Target, a phage tail assembly protein from Streptomyces (possibly one domain of it): MTFSCADAMAEVENDYKSFELETRAGKSVKLKNLLLLPDAGLKSAMTILGSLDGAKGAGDVSELMPKLRDLLVLVADDTAALKREMADWPVGMAMTVVSAWQEATELGEAQPSEG
Starting binder: DDEEEEEVEKELEEARRRYKRAKRRYRRQLAKAKEDPSEETIEKANKAFVRMLINFYRFNVAYLRWRLVRALRRLAQ

The predicted pose of the binder on its target:
């Protein structure tokens, strides 16, 4: 039996669910589970979130919005479609989508608890 | 070795609790900001949102570390 990387990746993607976002233009954008990111991507996520952890303006919309955009772009499979969709988003929309992505990818749901 | 695995399991449990607590706080602060939108309530909701995101990331990282330690222990046996 040959080990199939495609089959194994499909199992990993089933274990770590991603979030499907349909843009207003009708495009489907996948926002990946953090655990599906390569090492460089996970490190980038840490950098983005770390800048918020130390920021005095963490509650400030003007400081928060760019970081939320960066985070969503980092996890998106179609960054061009996402950037077009986000172009006119208020911060409330960005927070709503990040929250939905966070809930859909929450480890309690994706965690292989049966070992 | 058993000490290391036990320690990372404790860290994972703690990270899970912190994330769940931060998520509940955010939901509460968001509800307050929706009911009484003011600069203060919105700022509190935004700060709670940031803390929730940071704890979410930390929970994911703790999970990866736990998986690594378990995998290394199985290989060592």
């Amino acid at each position: 039996m040959t080990f199939s990387c495609a089959d194994a990746m499909a199992e990993v993607e089933n274990d770590y669910k991603s979030f499907e976002l349909e843009t207003r233009a009708g495009k489907s954008v996948k926002l990946k589970n953090l655990l599906l990111l390569p090492d460089a991507g996970l490190k980038s996520a840490m950098t983005i979130l770390g800048s918020l952890d130390g920021a005095k303006g963490a509650g400030d919309v003007s400081e928060l919005m760019p970081k939320l955009r960066d985070l969503l772009v980092l996890v998106a499979d179609d960054t061009a479609a996402l950037k077009r969709e986000m172009a006119d988003w208020p911060v409330g929309m960005a927070m709503t989508v990040v929250s939905a992505w966070q809930e859909a990818t929450e480890l309690g749901e994706a965690q292989p608890s049966e070992g | 070795d058993d000490e290391e695995e036990e320690e990372v399991e404790k860290e994972l449990e703690e990270a899970r609790r912190r994330y769940k607590r931060a998520k509940r706080r955010y939901r509460r602060q968001l509800a307050k900001a929706k009911e009484d939108p003011s600069e203060e309530t919105i700022e509190k909701a935004n700060k709670a949102f940031v803390r929730m995101l940071i704890n979410f990331y930390r929970f994911n990282v703790a999970y990866l570390r736990w998986r690594l330690v378990r995998a290394l222990r199985r290989l060592a046996q």

Everything below, structures and binding outcomes alike, was computed; nothing here was measured in an assay.

## Candidate 1: N46D

Re: N46D on this binder, the prediction was that it binds the target just like the starting design, which was the first running best and remained so. N46 sits on helix 2 of the binder. Its side chain hydrogen-bonded to the backbone of the target's G59 and lay against G59 and L64. Aspartate is about the same size but negatively charged, and it gave up those contacts for only marginal ones with the target's V61 and M95. Since the predicted affinity held, the hydrogen bond was probably not decisive here.

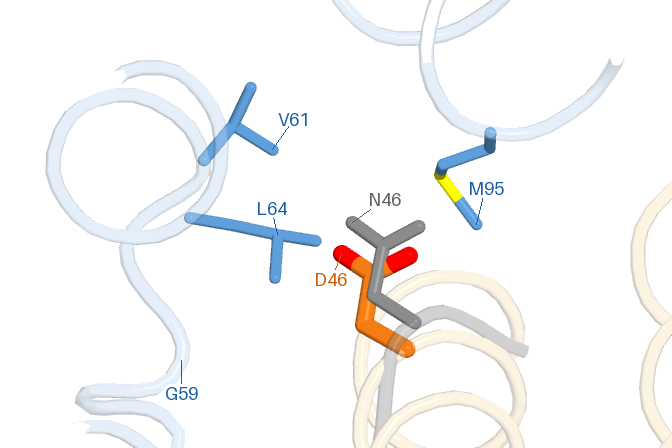
Close-up of N46D, with the old side chain in gray, the new one in orange and the target's G59, V61, L64 and M95 in blue. Here and below, any dashes link polar atoms that lie close in one sampled model; the description keeps to bonds found in a majority of the models.

## Candidate 2: K23Y, V50I, M52L

With K23Y, V50I and M52L in place, the binder appeared to underperform the running best by a wide predicted margin, so the starting design was kept. K23, on helix 1, had formed a salt bridge with the target's E106. On helix 2, V50 had nestled against L52 and A58 of the target, and M52 against its Q102. The model could not place this candidate reliably, so there are no new contacts to read. K23Y removed a positive charge that faced an acidic residue, which may have hurt, whereas the other two mutations exchanged one greasy side chain for another. Because all three came together, the loss cannot be assigned to any one of them.

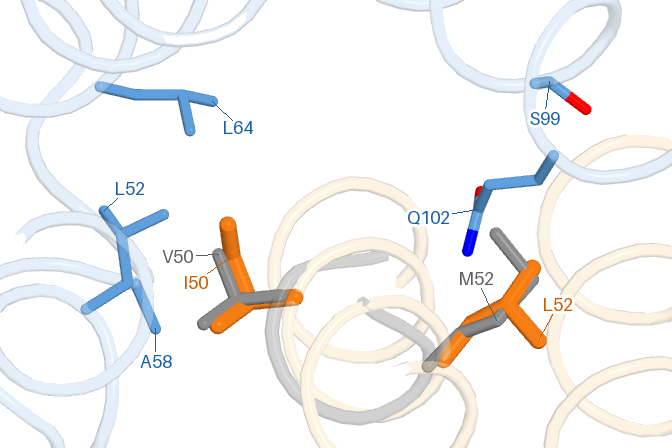
Close-up of V50I and M52L, with the target's L52, A58, L64, S99 and Q102.

## Candidate 3: F56H

As a result of F56H, predicted affinity toward the target was lost, and by a large amount; the mutation was not carried forward. F56 lies in the middle of helix 2, where its ring sat against L34, W101 and Q102 of the target. Histidine kept only the contact with Q102. Nearby, the binder's Y57 lost its contact with A45 and N60 lost its contact with L34. The likely reason is polarity: histidine is smaller and more polar than phenylalanine, a poor trade beside a leucine and a tryptophan. This was a single mutation, so the loss belongs to position 56.

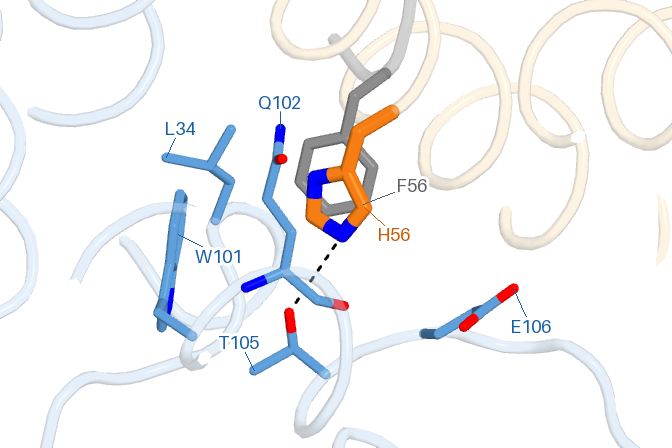
Close-up of F56H, with the target's L34, W101, Q102, T105 and E106.

## Candidate 4: L64G

Once L64G was introduced, the binder became a tighter binder by prediction, and this version became the new running best. L64, toward the end of helix 2, had rested against the target's L35. Glycine has no side chain to speak of and hardly met L35 at all. The binder's Y63 also let go of L35, while its R67 gained a salt bridge with the target's D15. That pairing of opposite charges may have contributed, but the contacts alone do not make the gain obvious, since greasy contact was given up to get it.

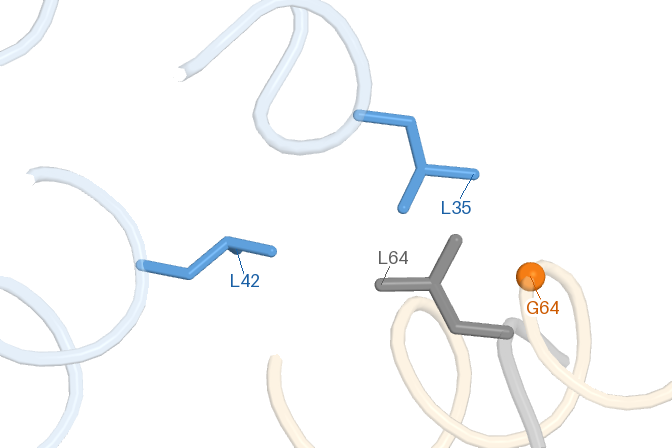
Close-up of L64G, with the target's L35 and L42.

## Candidate 5: Y57L

The binder bearing Y57L performed like the running best in the prediction, and the L64G version stayed in place. In that version Y57, on helix 2, hydrogen-bonded to the backbone of the target's L42 and packed among L42, A45, M46 and L49. Leucine cannot make that hydrogen bond, but it still filled the pocket, touching L34, A45, M46 and L49. Elsewhere the binder's Y63 exchanged Y16 for L35, and R67 lost its salt bridge with D15. The surroundings are largely nonpolar, so a greasy leucine probably made up for the missing hydroxyl. The result also cautions against giving the R67 salt bridge too much credit for the previous gain.

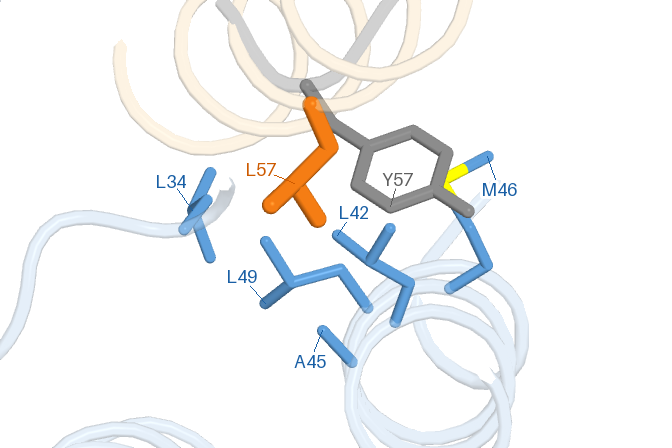
Close-up of Y57L, with the target's L34, L42, A45, M46 and L49.

## Candidate 6: E13S

Re: E13S on this binder, the model expected it to bind the target just like the running best, which did not change. E13 is on helix 1 and had no lasting contact with the target. Serine, smaller and uncharged, had none either. With nothing at the interface gained or lost, a neutral prediction is what one would expect.

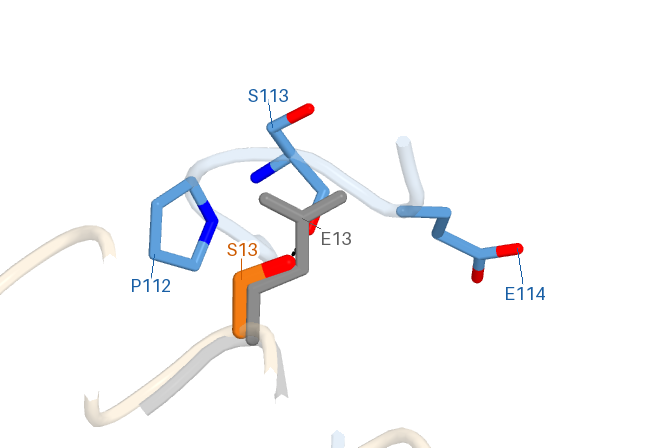
Close-up of E13S, with the target's P112, S113 and E114.

## Candidate 7: Y19W, K47I, L53Y

With Y19W, K47I and L53Y in place, the binder appeared to underperform the running best, again by a large predicted margin, and it was set aside. On helix 1, Y19 had hydrogen-bonded to the target's Q102 and E106 and lain against both. On helix 2, K47 had covered A58 and G59, and L53 had packed on L49 and V98. No trustworthy placement emerged for the mutant. One possible cause is L53Y, which put a larger, more polar side chain where leucine had faced two greasy residues. The mutations were never separated, so this remains a suggestion.

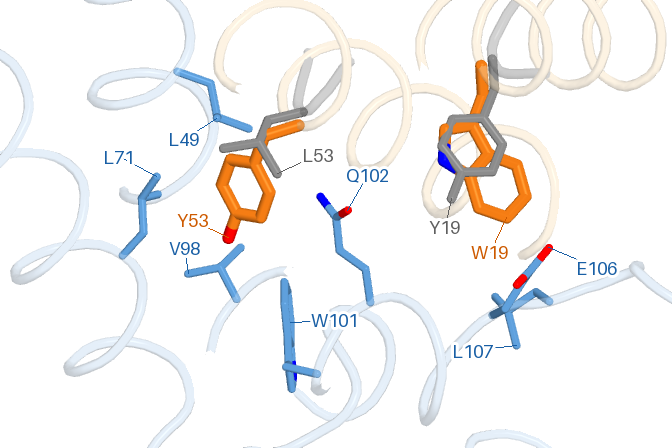
Close-up of Y19W and L53Y, with the target's L49, L71, V98, W101, Q102, E106 and L107.

## Candidate 8: L53A

As a result of L53A, predicted affinity toward the target was plainly lost, and the running best stood. This mutation tested position 53 on its own. Leucine had packed on L49 and V98 of the target; alanine only grazed L49 and Q102. The binder's Y19 also lost its hydrogen bonds to Q102 and E106, though Y63 gained one to Q111. The simplest inference is size: alanine is too short to fill the space that leucine had occupied between the two proteins.

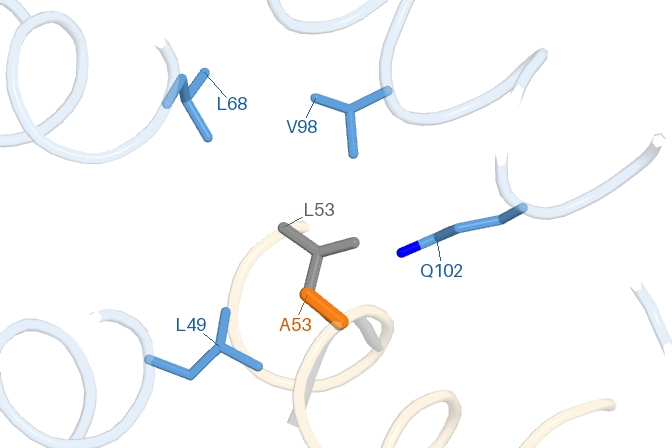
Close-up of L53A, with the target's L49, L68, V98 and Q102.

## Candidate 9: F49L, I54S, F56W

Once F49L, I54S and F56W were introduced, the binder became a much weaker binder by prediction, and none of the three was kept. All sit on helix 2. F49 had packed on L68, M95 and V98 of the target, I54 on D53, and F56 on L34, W101 and Q102. The model lost its grip on how this mutant docks, so the new side chains cannot be interpreted. Overall, the mutations removed an aromatic ring at 49, put a small polar group at 54 and a bulkier ring at 56. Any of these could have cost affinity, and the candidate does not tell them apart.

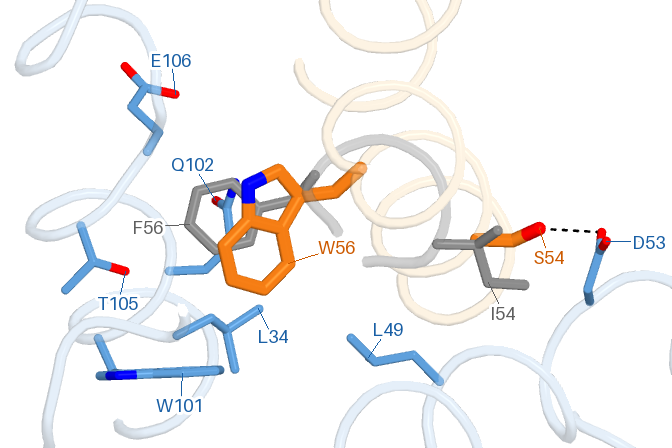
Close-up of I54S and F56W, with the target's L34, L49, D53, W101, Q102, T105 and E106.

## Candidate 10: Y26I, F56L, F59S

The binder bearing Y26I, F56L and F59S underperformed the running best by a large predicted margin and was dropped. Y26, on helix 1, had touched the target's M95; isoleucine there found no stable partner. F56 had covered L34, W101 and Q102, while leucine reached Q102 and E106. F59 had rested on L107, and serine made no steady contact. The binder's R16 and N60 gained hydrogen bonds to the backbones of G108 and L107, and Y63 touched G108, but R27 lost its salt bridge with E103, and Y57 lost both its hydrogen bond to L42 and its contact with A45. Three aromatic rings were lost at once, which probably stripped away too much nonpolar cover, although the share of each is unknown.

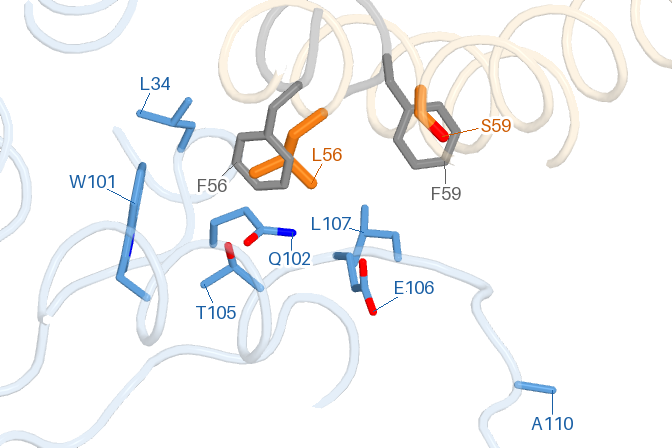
Close-up of F56L and F59S, with the target's L34, W101, Q102, T105, E106, L107 and A110.

## Candidate 11: Y19K, N46F, Y63W

Re: Y19K, N46F and Y63W on this binder, the prediction was that it binds the target far more loosely, so the running best carried on. Y19 had hydrogen-bonded to Q102 and E106 of the target, N46 to the backbone of G59, and Y63, on helix 2, had packed on Y16 and L107. No dependable pose was found for the mutant. N46F brought a large ring to a spot that had held a small side chain, so crowding is one possibility, but the three mutations cannot be untangled.

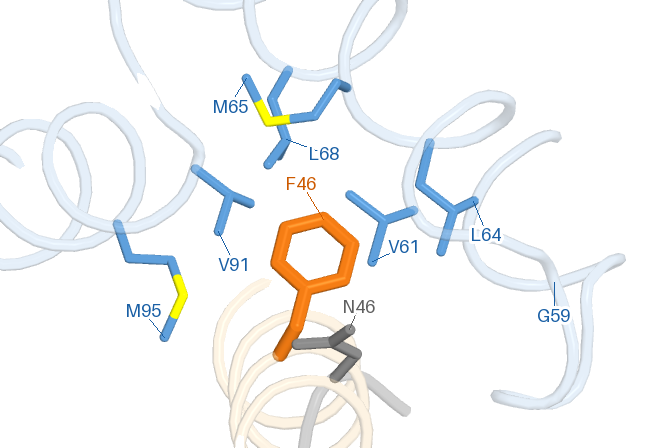
Close-up of N46F, with the target's G59, V61, L64, M65, L68, V91 and M95.

## Candidate 12: E9L, E43K, K47E

With E9L, E43K and K47E in place, the binder appeared to outbind the running best, and all three mutations were carried forward on top of L64G. E9, near the start of helix 1, had no steady contact, and leucine there only brushed the target's A110. At the start of helix 2, E43 had lain against G59, and so did lysine. K47 had touched A58 and G59; glutamate kept A58 alone. Further off, the binder's N60 gained contact with L35 and W66 with A110, while R67 lost a hydrogen bond to Y16. These shifts are small and do not clearly explain the predicted gain, which belongs to the trio as a whole.

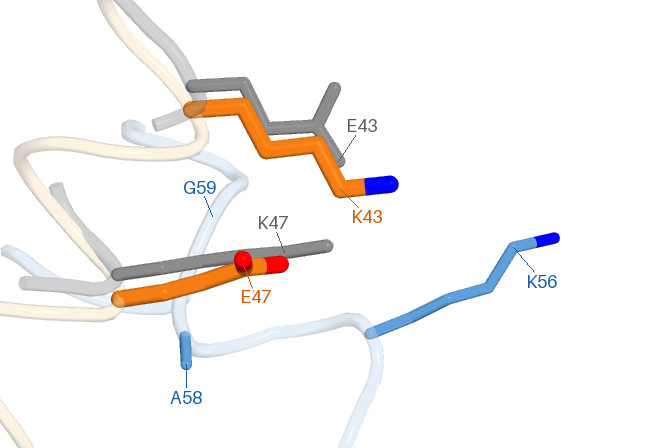
Close-up of E43K and K47E, with the target's K56, A58 and G59.

## Candidate 13: K34R

As a result of K34R, predicted affinity toward the target was neither gained nor lost, and the running best was unchanged. K34, near the end of helix 1, had no steady contact with the target, and arginine made none. The mutation preserved the positive charge at a site away from the interface, so little change would be expected.

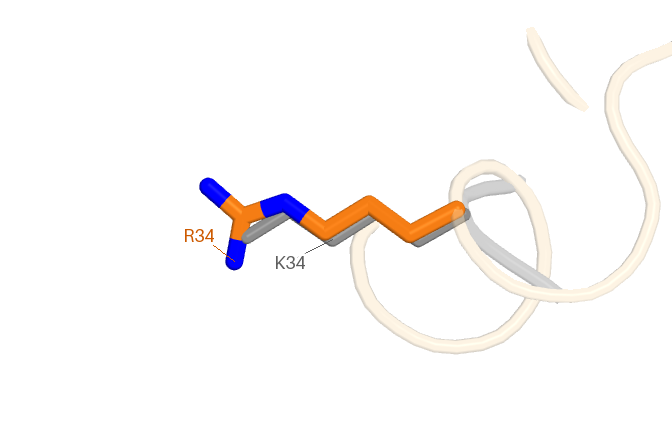
Close-up of K34R, where no target residue is close enough to be drawn.

## Candidate 14: N46M, L53F, I54V

Once N46M, L53F and I54V were introduced, the binder became neither a tighter nor a weaker binder by prediction, and the running best was retained. N46 gave up its hydrogen bond to the backbone of G59, but methionine spread over G59, D60, V61, L64 and M95 of the target. L53 had packed on L49 and V98; phenylalanine met A45, L49, L71 and W101. I54 had sat on D53, and valine touched both D53 and M46. The binder's V50 also reached D53, while Y19 lost its hydrogen bonds to Q102 and E106. Added greasy contact probably offset the lost hydrogen bonds, though only the sum of the three mutations was seen.

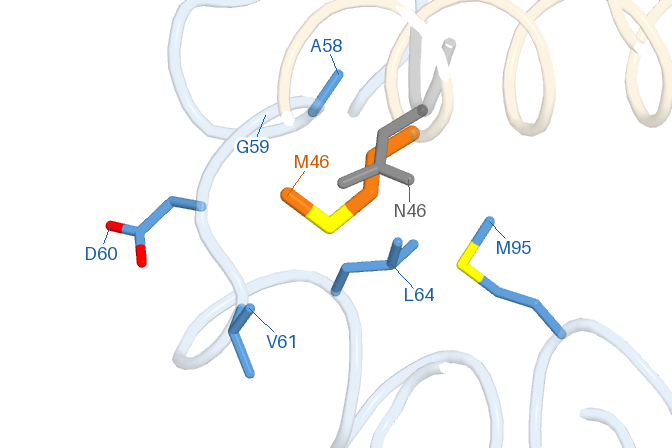
Close-up of N46M, with the target's A58, G59, D60, V61, L64 and M95.

## Candidate 15: K23T, E47Q, Y57F

The binder bearing K23T, E47Q and Y57F underperformed the running best in the prediction, a plain loss, and was not adopted. K23 had formed a salt bridge with the target's E106; threonine made no steady contact. E47 and its glutamine replacement both touched A58. Y57 lost its hydrogen bond to the backbone of L42, yet phenylalanine packed widely, on L34, A45, M46, L49, L71 and W101. The binder's K43 gained a salt bridge with D60 and I54 a contact with L49, but K20 and R27 lost salt bridges with E106 and E103, and Y26 left M95. Weaker charge pairing on helix 1 is a reasonable suspect, but not an isolated one.

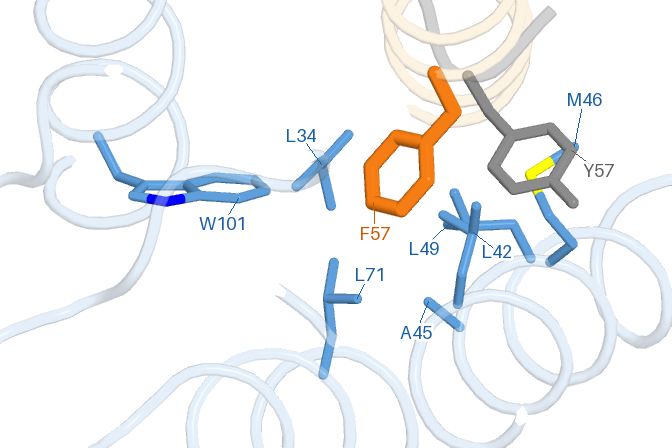
Close-up of Y57F, with the target's L34, L42, A45, M46, L49, L71 and W101.

## Candidate 16: E47K, F49Y, R51I

Re: E47K, F49Y and R51I on this binder, the expectation was that it binds the target just like the running best, which stayed as it was. At 47, glutamate and lysine both touched A58. F49 had packed on L68, M95, V98 and S99; tyrosine kept L68 and M95 and added a hydrogen bond to S99. R51 lost its salt bridge with the target's D53, since isoleucine carries no charge. The same helix 1 contacts vanished as in the previous candidate, those of K20, Y26 and R27, this time without a predicted penalty. Tyrosine kept an aromatic ring at 49, which may have helped the trio break even.

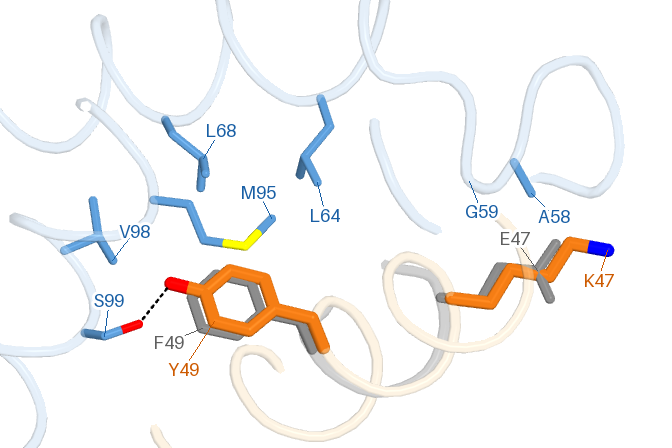
Close-up of E47K and F49Y, with the target's A58, G59, L64, L68, M95, V98 and S99.

## Candidate 17: R16W

With R16W in place, the binder appeared to underperform the running best, a plain predicted loss, and arginine was kept. R16, on helix 1, had only brushed the target's G108, E109 and A110. Tryptophan packed on E106 and A110, and the binder's R67 gained a hydrogen bond to Y16, but N60 lost L35 and W66 lost A110. More contact at the mutated site did not bring a better prediction. One possible reason is that a positive charge suited this acidic neighborhood better than a large neutral ring.

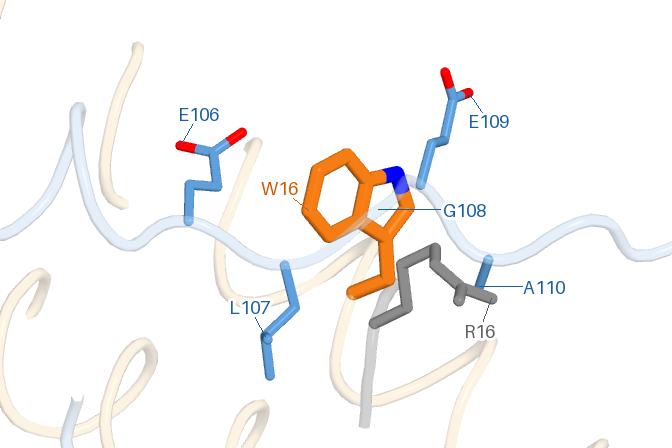
Close-up of R16W, with the target's E106, L107, G108, E109 and A110.

## Candidate 18: R70K

As a result of R70K, predicted affinity toward the target was neither gained nor lost, and the running best held. R70, near the end of helix 2, had lightly touched Q111, S113 and E114 of the target; lysine made no steady contact. The binder's E47 gained contact with G59, and K20 lost its salt bridge with E106. The positive charge was preserved and the original contact was slight, which fits a neutral result.

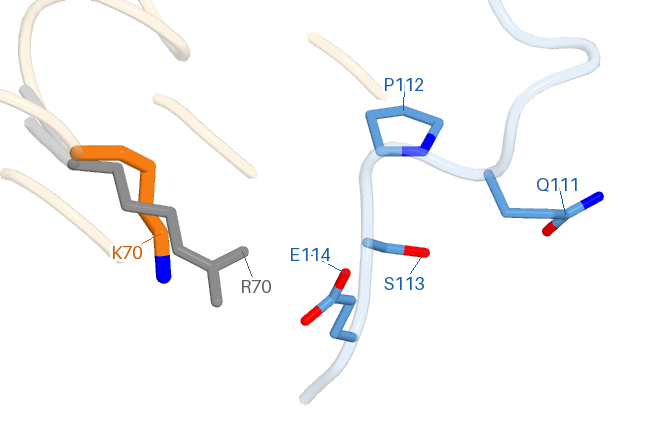
Close-up of R70K, with the target's Q111, P112, S113 and E114.

## Candidate 19: W66F

Once W66F was introduced, the binder became neither a tighter nor a weaker binder by prediction, so it did not replace the running best. W66, on helix 2, had rested on the target's A110. Phenylalanine, a smaller ring, did not hold that contact, and the binder's R27 lost its salt bridge with E103. Neither contact seems to have mattered much to the prediction.

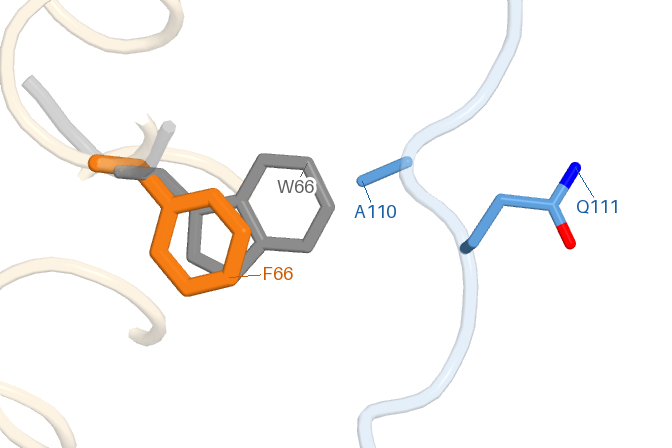
Close-up of W66F, with the target's A110 and Q111.

## The overall best and what this target wants

The overall best was the version carrying L64G, E9L, E43K and K47E, predicted to bind better than the starting design: DDEEEEEVLKELEEARRRYKRAKRRYRRQLAKAKEDPSEETIKKANEAFVRMLINFYRFNVAYGRWRLVRALRRLAQ

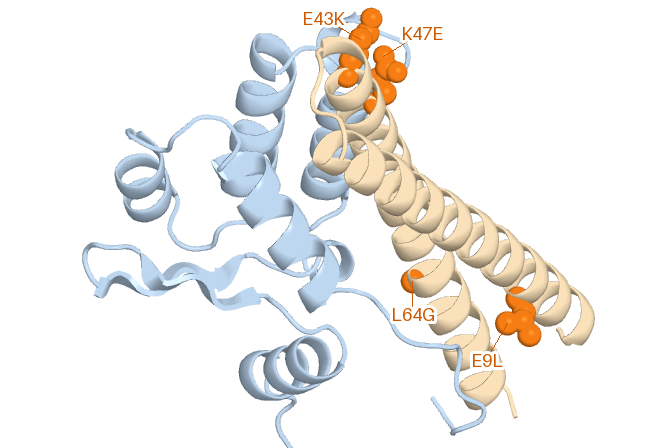
The whole final complex, with the target in pale blue, the binder in pale orange and the side chains that differ from the start as orange spheres.

The predictions favor a binder whose second helix lays a greasy, well-filled face against the target. Position 56 was the clearest case. Phenylalanine there faced L34, W101 and Q102; histidine alone cost a great deal, and leucine and tryptophan appeared only in trios that failed badly. Position 53 needs a side chain with enough bulk to reach L49: alanine alone was worse, while phenylalanine was tolerated in a neutral trio. Position 57 wants nonpolar bulk more than a hydroxyl, since leucine matched tyrosine. At 49 an aromatic ring looks safest, though its variants were never tested alone.

Helix 1 supplies positive charge toward the target's E103 and E106. Keeping lysine at 23 is favored, as both candidates that replaced it did worse, though always in company. No single salt bridge looked essential: those of K20 and R27 disappeared from some candidates at no predicted cost. Arginine at 16 was better kept than replaced by tryptophan.

Position 46 tolerated a lost hydrogen bond, at least with aspartate, and glycine at 64 was favored even though it touched less. The gain from E9L, E43K and K47E should be treated as a package. Things to avoid are polar or undersized side chains in the greasy center of helix 2, and the assumption that more contacts must mean tighter binding. Conservative changes at the edges, such as K34R, R70K and W66F, made little predicted difference.